Some protein surfaces ask a binder for two things at once, and this one does. The target here is the plasmid maintenance system killer from Bdellovibrionales; proteins of this name are typically the toxin half of a toxin-antitoxin pair. The site mixes a greasy strip (Leu33, Val36, Ala39, Val40, Phe51, Pro52 and Val55) with charged and polar neighbors: Arg29 and His32 on one side, and the acids Glu35, Asp38, Glu41 and Glu45 nearby. A binder has to bury oily side chains against the strip while placing charges where they meet their opposites. Everything below, structures and outcomes alike, was computed by models and not measured in a laboratory.

The target sequence: MIKDFSNKLASDLYHKGSCKGLPRQYWLRAIHLLEVMDAVESFEELKRQGFPPSVRLHPLAGKRKGEWAIDIHKISGWRITFRFEQSEFVDVKVEDYH

The starting binder, a nanobody: DVQLQASGGGSVQAGGSLRLSCVASQNISDFDFIGWYRQVPGSQRERVALIFESMPFYAGSVEGRFTISRDNAKNSIYLQMNNLKPEDSAVYYCRALGDGQYWGQGTQVTVSS

Modelled complex:
């Protein structure tokens, strides 16, 4: 389940179905990914089974160690990042990592 | 726009089974997200089961009893409900996400003890 969002882009996509900053062609996939994240009841189970390969769930390194990412669109660099604490997704945000 | 028509609800005794069907008005085989939700009057609609990119996810309350599936040739989404309990009584809604968000009108499931 999603506990909170750390940027307006992710929050607006989830609550309003729209946002500023993400190209419109990616909105529905980003919303789908957020809906799946909210449906997850255990991160341990998710790590065992994984998301579909197209999502490319992976940990971040360096200064962002402790965060995870999934791809909205790999080539454009748009992704969802989060931490997982107490069986919840926290600090969920949508970002461009070019 | 896609229209979804849900059916297969009804009354059944506890321990019984029902199969819900949801037929789309157009091809949805490329939709990555399909699901079933349910609502009891006075409560929020809750997720029951979904498929995202061929992976199923279930609410803990129905895991092992319910099976979501799809038949792309028939443009249909199914929910097989086994070992039904009175707590499963609700209006069940199908959902599909693709080029937009689409909901069915709902089908009533009533489970008596």
């Amino acid at each position: 389940m999603i506990k909170d969002f750390s940027n307006k882009l992710a929050s607006d996509l989830y609550h309003k179905g729209s946002c500023k900053g993400l190209p419109r062609q990616y909105w529905l996939r980003a919303i789908h990914l957020l809906e799946v994240m909210d449906a997850v009841e255990s991160f341990e189970e998710l790590k065992r089974q994984g998301f579909p390969p197209s999502v490319r769930l992976h940990p971040l390194a360096g200064k962002r160690k402790g965060e995870w990412a999934i791809d909205i669109h790999k080539i454009s660099g748009w992704r969802i990042t989060f931490r997982f604490e107490q069986s919840e997704f926290v600090d969920v945000k949508v970002e461009d990592y070019h | 726009d896609v229209q979804l028509q849900a059916s297969g609800g009804g009354s059944v005794q506890a321990g019984g089974s029902l199969r819900l069907s949801c037929v789309a008005s157009q091809n949805i085989s490329d939709f990555d997200f399909i699901g079933w939700y349910r609502q009891v009057p006075g409560s929020q609609r809750e997720r029951v089961a979904l498929i995202f990119e061929s992976m199923p996810f279930y609410a803990g309350s129905v895991e092992g009893r319910f099976t979501i599936s799809r038949d792309n040739a028939k443009n249909s989404i199914y929910l097989q409900m086994n070992n039904l309990k009175p707590e499963d009584s609700a209006v069940y809604y199908c959902r599909a996400l693709g080029d937009g968000q689409y909901w069915g009108q709902g089908t009533q499931v009533t489970v008596s003890s």

Binder residues are numbered sequentially along that chain, not by an antibody scheme. In the starting model, Phe52 of the binder's second loop (CDR2) sat on the target's Leu33, Val36, Pro52 and Val55. Binder Glu53 paired with target Arg29, while binder Arg47 and Arg95 paired with target Asp38 and Glu35. Each variant below was built on the best design so far, called the reference.

The first variant combined three changes: tyrosine in place of Asp32, aspartate in place of Glu53, and isoleucine in place of Phe57. Once all three were in the sequence, affinity was predicted to be lower, so the reference stayed as it was. Binder Asp32, in CDR1, had only grazed the target's Arg29 and His32. Glu53 had done more, with a salt bridge to Arg29, contact with Pro52 and a hydrogen bond to Ser54, while Phe57 had rested on Val36 and Val40. The variant's own placement was too uncertain to read. Losing the negative charge at 32 near Arg29 may have hurt, but the three changes can't be separated.

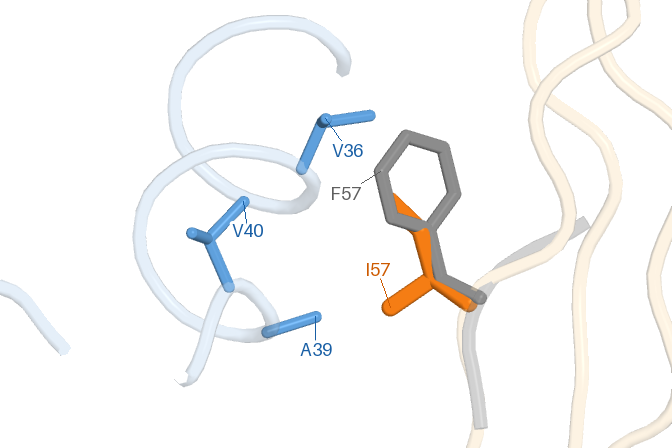
Isoleucine in place of binder Phe57, with target Val36, Ala39 and Val40; the old side chain is gray, the new one orange and the target's residues blue. Each close-up shows one of several predicted models, with close polar atoms joined by dashes; only those that persist from model to model count as bonds in the text.

Next came tryptophan in place of Phe52. It was worth a look, because it was predicted to impair binding to the target, and the reference was kept. Phe52 lay at the center of the greasy strip, touching Leu33, Val36, Pro52 and Val55. The model gave no dependable position for the tryptophan. Both side chains are aromatic, so the likeliest inference is that the larger one was too bulky for this spot.

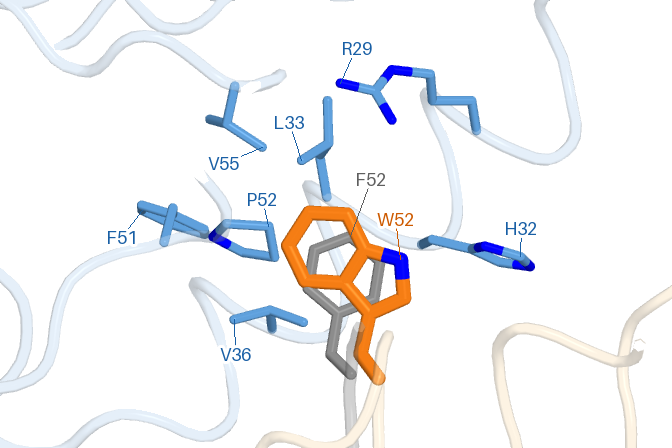
Tryptophan in place of binder Phe52, with target residues including Leu33, Val36, Pro52 and Val55.

Another variant put arginine in place of Pro56, also in CDR2. If this change were made, binding would probably be improved, according to the prediction, and arginine was carried forward. Pro56 had made no lasting contact with the target. At Arg56, the binder's backbone formed a hydrogen bond to target Gln49. Proline's ring restricts its backbone, so replacing it may have made that bond possible; the model showed no contact for arginine's charged end.

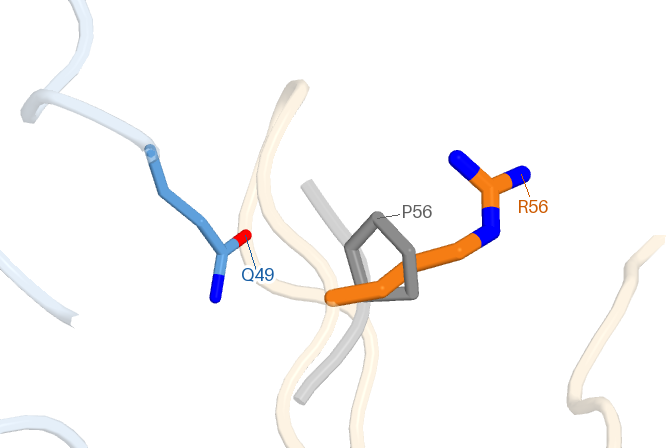
Arginine in place of binder Pro56, with target Gln49.

Leucine in place of Met55 followed. The predicted outcome was no real change in binding to the target, so methionine stayed in the reference. Met55 had touched target Gln49, Gly50, Phe51 and Pro52, and leucine kept all of these but Gly50. Both are oily side chains of similar size, which probably explains the tie.

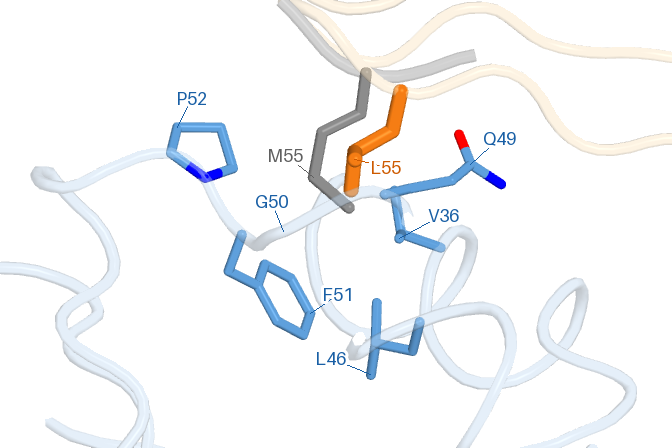
Leucine in place of binder Met55, with target residues including Gln49, Gly50, Phe51 and Pro52.

Arginine in place of Glu53, phenylalanine in place of Tyr58 and serine in place of Gly98: together, a worse binder by prediction, and none was kept. Glu53 had held target Arg29 through a salt bridge, and had also touched Pro52 and bonded to Ser54. Arg53 kept only the Pro52 contact. Its positive charge could not pair with Arg29 and would be expected to repel it. The other two positions brushed the target lightly before and after, Tyr58 at Glu41 and Gly98 at Leu28, so the charge reversal is the likelier culprit, though it was not tested alone.

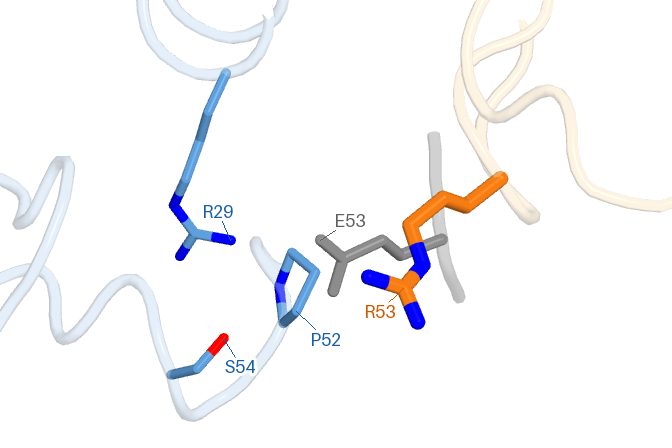
Arginine in place of binder Glu53, with target Arg29, Pro52 and Ser54.

Two changes came together next: tyrosine in place of Phe33, in CDR1, and isoleucine in place of Phe57. Once both were in the sequence, affinity was predicted to be higher, and the pair joined the reference. Phe33 had leaned on target His32, Glu35 and Val36; Tyr33 kept the last two. Phe57 had covered Val36 and Val40, while Ile57 covered Ala39 and Val40. Some contacts elsewhere disappeared, including a salt bridge between binder Arg47 and target Glu35. The contact list therefore doesn't explain the gain, nor does it say which change earned it.

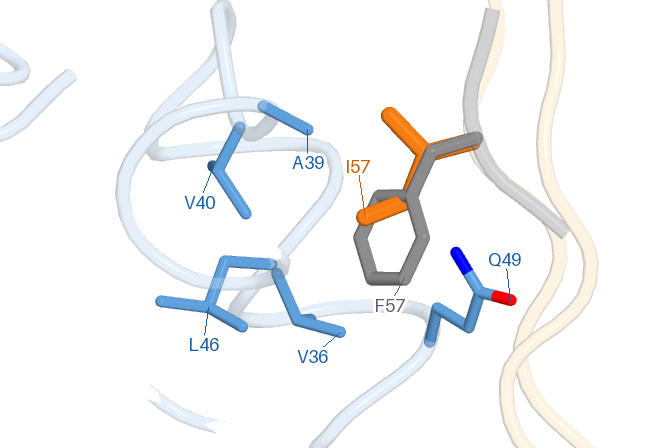
Isoleucine in place of binder Phe57, with target residues including Val36, Ala39 and Val40.

The following variant placed threonine at Phe52 and tryptophan at Ile57. The pair was worth a look, because it was predicted to impair binding badly, and the reference was unchanged. Phe52 had been covering target Leu33, Val36 and Pro52, and Ile57 had been covering Ala39 and Val40. Neither replacement received a trustworthy placement. Threonine is smaller and more polar than phenylalanine, so it probably left the greasy strip poorly covered, but tryptophan at 57 may share the blame.

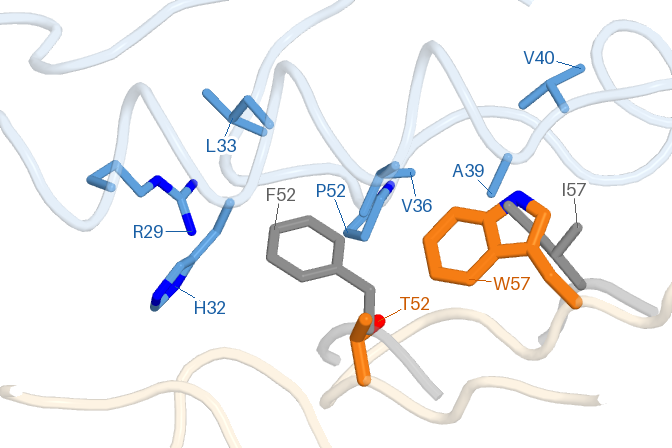
Tryptophan in place of binder Ile57 and threonine in place of Phe52, laid onto the earlier design's pose, with target residues including Leu33, Val36, Ala39 and Val40.

Then came glutamine in place of Leu50, serine in place of Phe52 and phenylalanine in place of Leu97. If these changes were made, binding would probably be severely compromised, the prediction said, and none was adopted. Leu50 had lightly touched target Ala39, Phe52 had covered Leu33, Val36 and Pro52, and Leu97, in CDR3, had rested on His32. The new interface could not be modelled with confidence. Two oily residues had become polar ones beside an oily surface, a plausible cause that this trio can't prove.

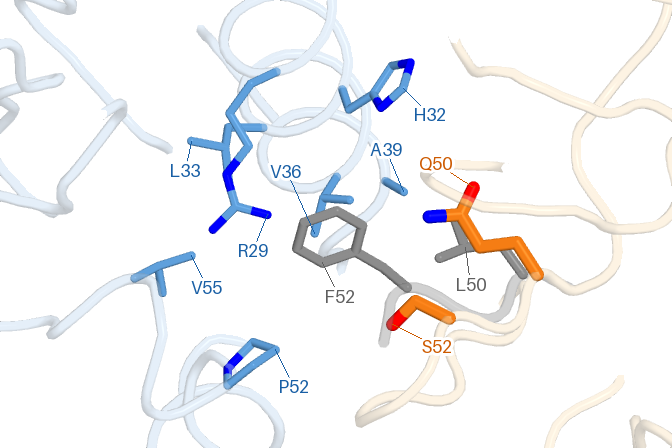
Serine in place of binder Phe52 and glutamine in place of Leu50, laid onto the earlier design's pose, with target residues including Leu33, Val36, Ala39 and Pro52.

Leucine in place of Met55 was tried again, now beside Tyr33, Arg56 and Ile57. The predicted outcome was once more no real change in binding, and methionine remained. In this setting Met55 touched target Val36, Phe51 and Pro52, whereas Leu55 touched Leu46, Gln49 and Phe51. One oily side chain again seems to have stood in for another, with a somewhat different set of neighbors.

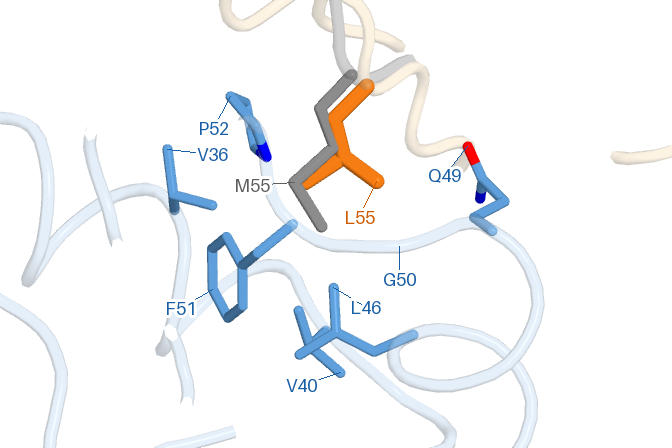
Leucine in place of binder Met55, with target residues including Val36, Leu46, Gln49, Phe51 and Pro52.

Valine in place of Leu97 plus serine in place of Gly98: a worse binder, by prediction, so both were dropped. Val97 still rested on target His32, as Leu97 had. Gly98 had grazed Leu28 and His32, and Ser98 held no steady contact. Valine's smaller size may have weakened the cover over His32. However, Tyr33 picked up a contact with that same histidine, so the contacts give no clear account of the loss.

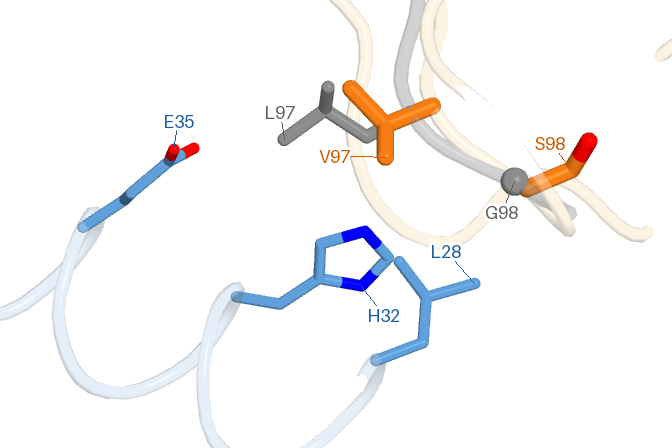
Valine in place of binder Leu97 and serine in place of Gly98, with target Leu28, His32 and Glu35.

The next variant carried lysine in place of Met55 and serine in place of Gly98. Once both were in the sequence, affinity was predicted to be far lower, and the reference held. Met55 had been resting on target Val36, Phe51 and Pro52, all nonpolar. No reliable position emerged for either new residue. Lysine's positive charge is a poor match for those neighbors, which may account for much of the drop, though serine came along with it.

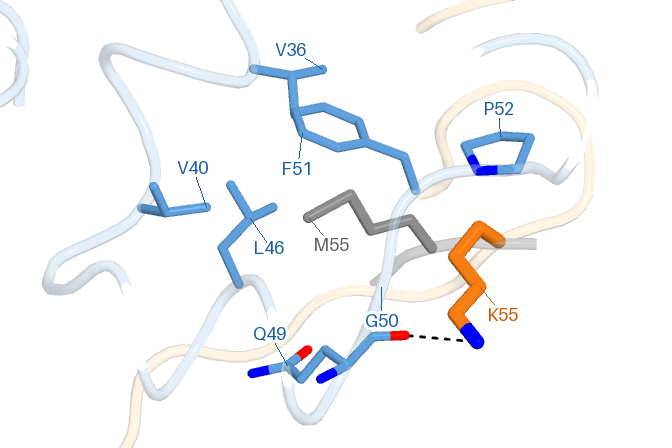
Lysine in place of binder Met55, with target residues including Val36, Phe51 and Pro52.

Three changes followed: glutamate in place of Asp32, isoleucine in place of Tyr33 and leucine in place of Met55. The set was worth a look, because it was predicted to improve binding greatly, and all three entered the reference. Asp32 had only grazed target Arg29 and His32. Glu32 formed a salt bridge with Arg29, and both bonded to and rested on His32. Ile33 covered His32 and Val36, giving up Tyr33's contact with Glu35. Leu55 touched Leu46, Gln49 and Phe51. Glutamate is longer than aspartate with the same charge, which may have helped it engage Arg29. Since leucine at 55 had twice made no difference alone, the gain more likely came from positions 32 and 33, or from the combination.

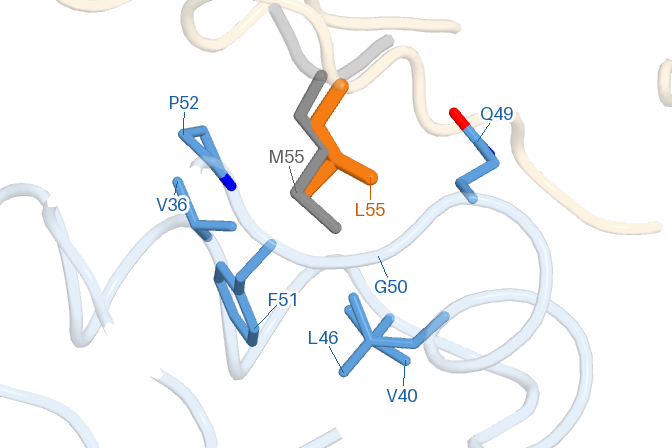
Leucine in place of binder Met55, with target residues including Leu46, Gln49 and Phe51.

Threonine in place of Ser54 was a small change in CDR2. If it were made, binding would probably be untouched, the model indicated, and serine stayed. Both residues only skimmed target Gln49 and Pro52. They are also chemically alike, so a tie is unsurprising.

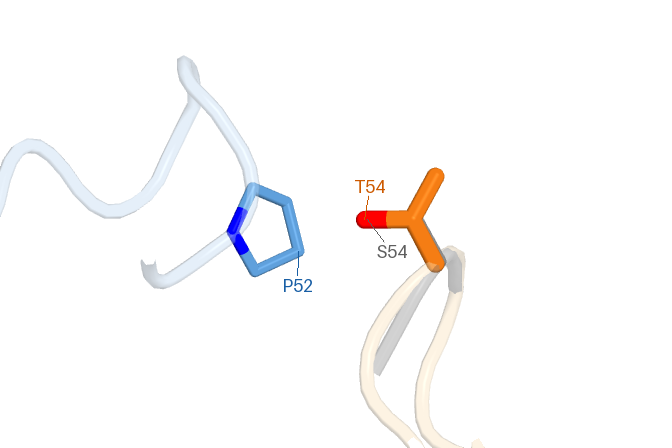
Threonine in place of binder Ser54, with target Pro52.

Histidine in place of Ser54 was then paired with proline in place of Leu97. The predicted outcome was a loss of binding to the target, and neither was kept. His54 merely skimmed Gln49. Pro97 gained a backbone hydrogen bond to target His32 and a contact with Glu35, but gave up leucine's packing against His32. Elsewhere, Glu53 lost its salt bridge with Arg29, and Leu50 its contact with Ala39. Those losses probably outweighed the new bond, though which change caused them is unclear.

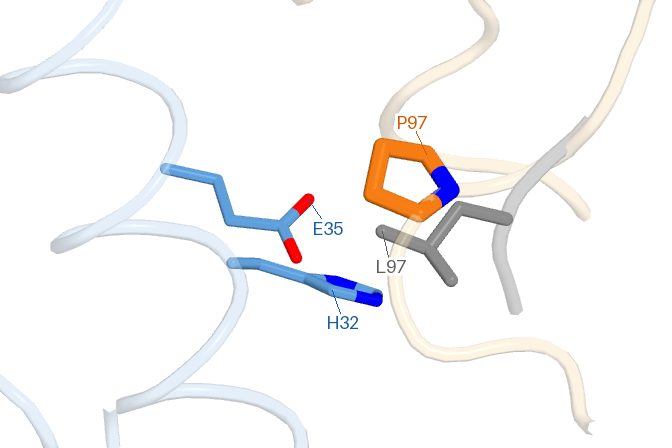
Proline in place of binder Leu97, with target His32 and Glu35.

Valine in place of Ile33: no change in binding, by prediction, so isoleucine remained. Both side chains rested on target His32 and Val36. Valine is a little smaller but just as oily, and that seems to have been enough here.

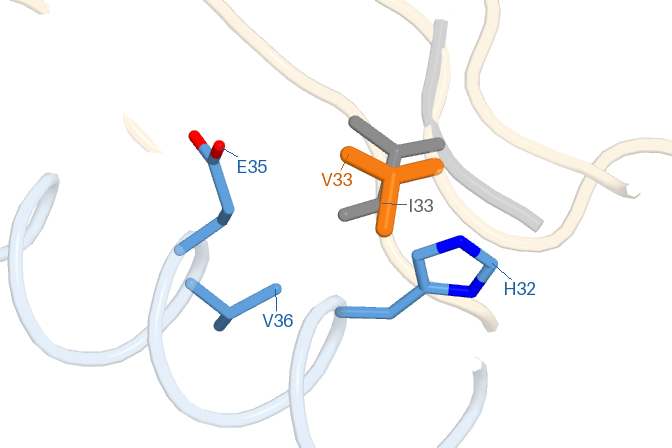
Valine in place of binder Ile33, with target His32, Glu35 and Val36.

Another trio had asparagine in place of Ile33, aspartate in place of Glu53 and isoleucine in place of Arg56. Once these were in the sequence, affinity was predicted to be far lower, and the reference stood. Asn33 barely met target His32 and lost Val36, as might be expected of a polar side chain in an oily spot. Asp53 still touched Pro52 but no longer paired with Arg29, perhaps because it is shorter. Ile56 kept the backbone hydrogen bond to Gln49, so the loss of that bond can't be the reason.

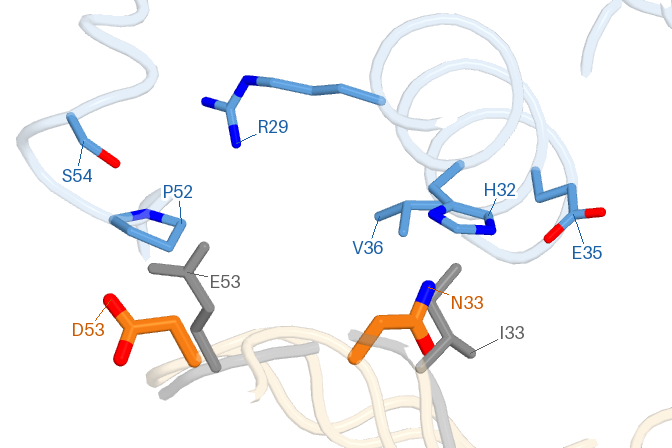
Aspartate in place of binder Glu53 and asparagine in place of Ile33, with target residues including Arg29, His32, Val36 and Pro52.

Next were arginine in place of Ile33, serine in place of Gly98 and lysine in place of Asp99. The set was worth a look, because it was predicted to impair binding severely; nothing was carried forward. Arg33 did find a partner, forming a salt bridge with target Glu35, but it abandoned His32 and Val36. Gly98 had been making a backbone hydrogen bond to His32, which Ser98 lost. Position 99 grazed Leu28 either way. One new charge pair apparently did not repay the lost contacts.

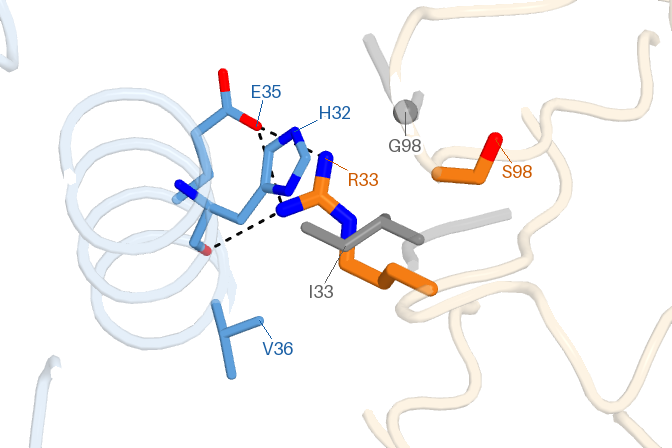
Arginine in place of binder Ile33 and serine in place of Gly98, with target His32, Glu35 and Val36.

Tryptophan in place of Phe52 was tested again, now on the improved reference. If it were made, binding would probably be badly compromised, according to the prediction, and phenylalanine stayed. This time the placement was readable. Trp52 kept every target contact of Phe52 and added Phe51. Yet Glu53 lost its salt bridge with Arg29, Glu32 its packing on His32, and Leu50 its contact with Ala39. The extra bulk may have disturbed these neighbors.

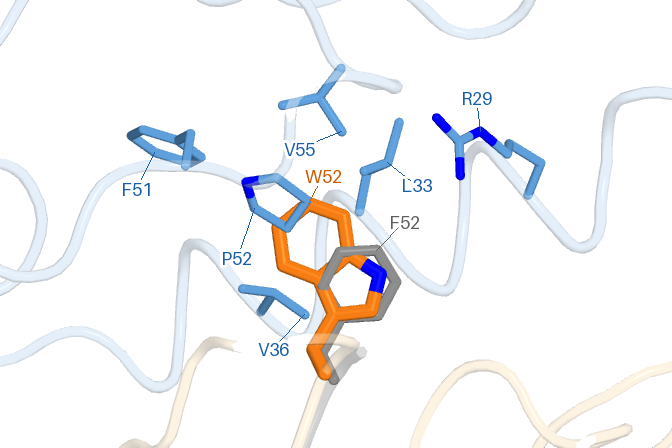
Tryptophan in place of binder Phe52, with target residues including Leu33, Val36, Phe51, Pro52 and Val55.

The best design overall was therefore the one with Glu32, Ile33, Leu55, Arg56 and Ile57. It was predicted to bind far better than the starting nanobody, with moderate confidence in its modelled interface.

The final binder sequence: DVQLQASGGGSVQAGGSLRLSCVASQNISDFEIIGWYRQVPGSQRERVALIFESLRIYAGSVEGRFTISRDNAKNSIYLQMNNLKPEDSAVYYCRALGDGQYWGQGTQVTVSS

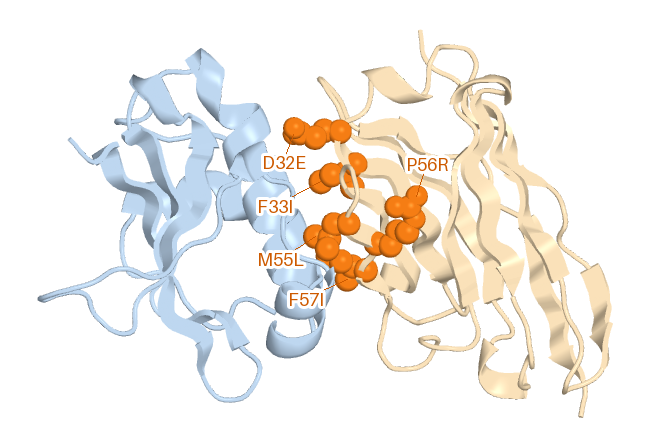
The whole final complex, with the target in pale blue, the binder in pale orange and the side chains that differ from the start as orange spheres.

What does this target want from a binder? The predictions favor an oily core bordered by well-placed charges. Position 52 is the clearest case: phenylalanine suits the strip formed by target Leu33, Val36, Pro52 and Val55. Tryptophan lost there twice on its own, and threonine and serine appeared only in variants that fared far worse.

Position 33 favors a nonpolar side chain against His32 and Val36. Isoleucine and valine were equivalent, while asparagine and arginine belonged to heavily losing sets. Position 55 accepts leucine or methionine, but a lysine there is best avoided. At 57, isoleucine is a reasonable choice, though it was never tested alone. Leucine looks worth keeping at 50 and 97, since every replacement tried came in a losing combination.

Target Arg29 calls for negative charge. Glutamate at 32 and 53 supplies it in the final model, and shortening or reversing the charge at 53 coincided with losses. Arg47 and Arg95, facing target Asp38 and Glu35, fit the same logic but were never varied. At 56, replacing proline allowed a backbone bond to Gln49. Glycine at 98 seems best left alone, since serine appeared only in losing sets, while 54 tolerates threonine. The broader lesson is that a new contact is not automatically a gain: the predictions penalized several that came at the expense of established neighbors.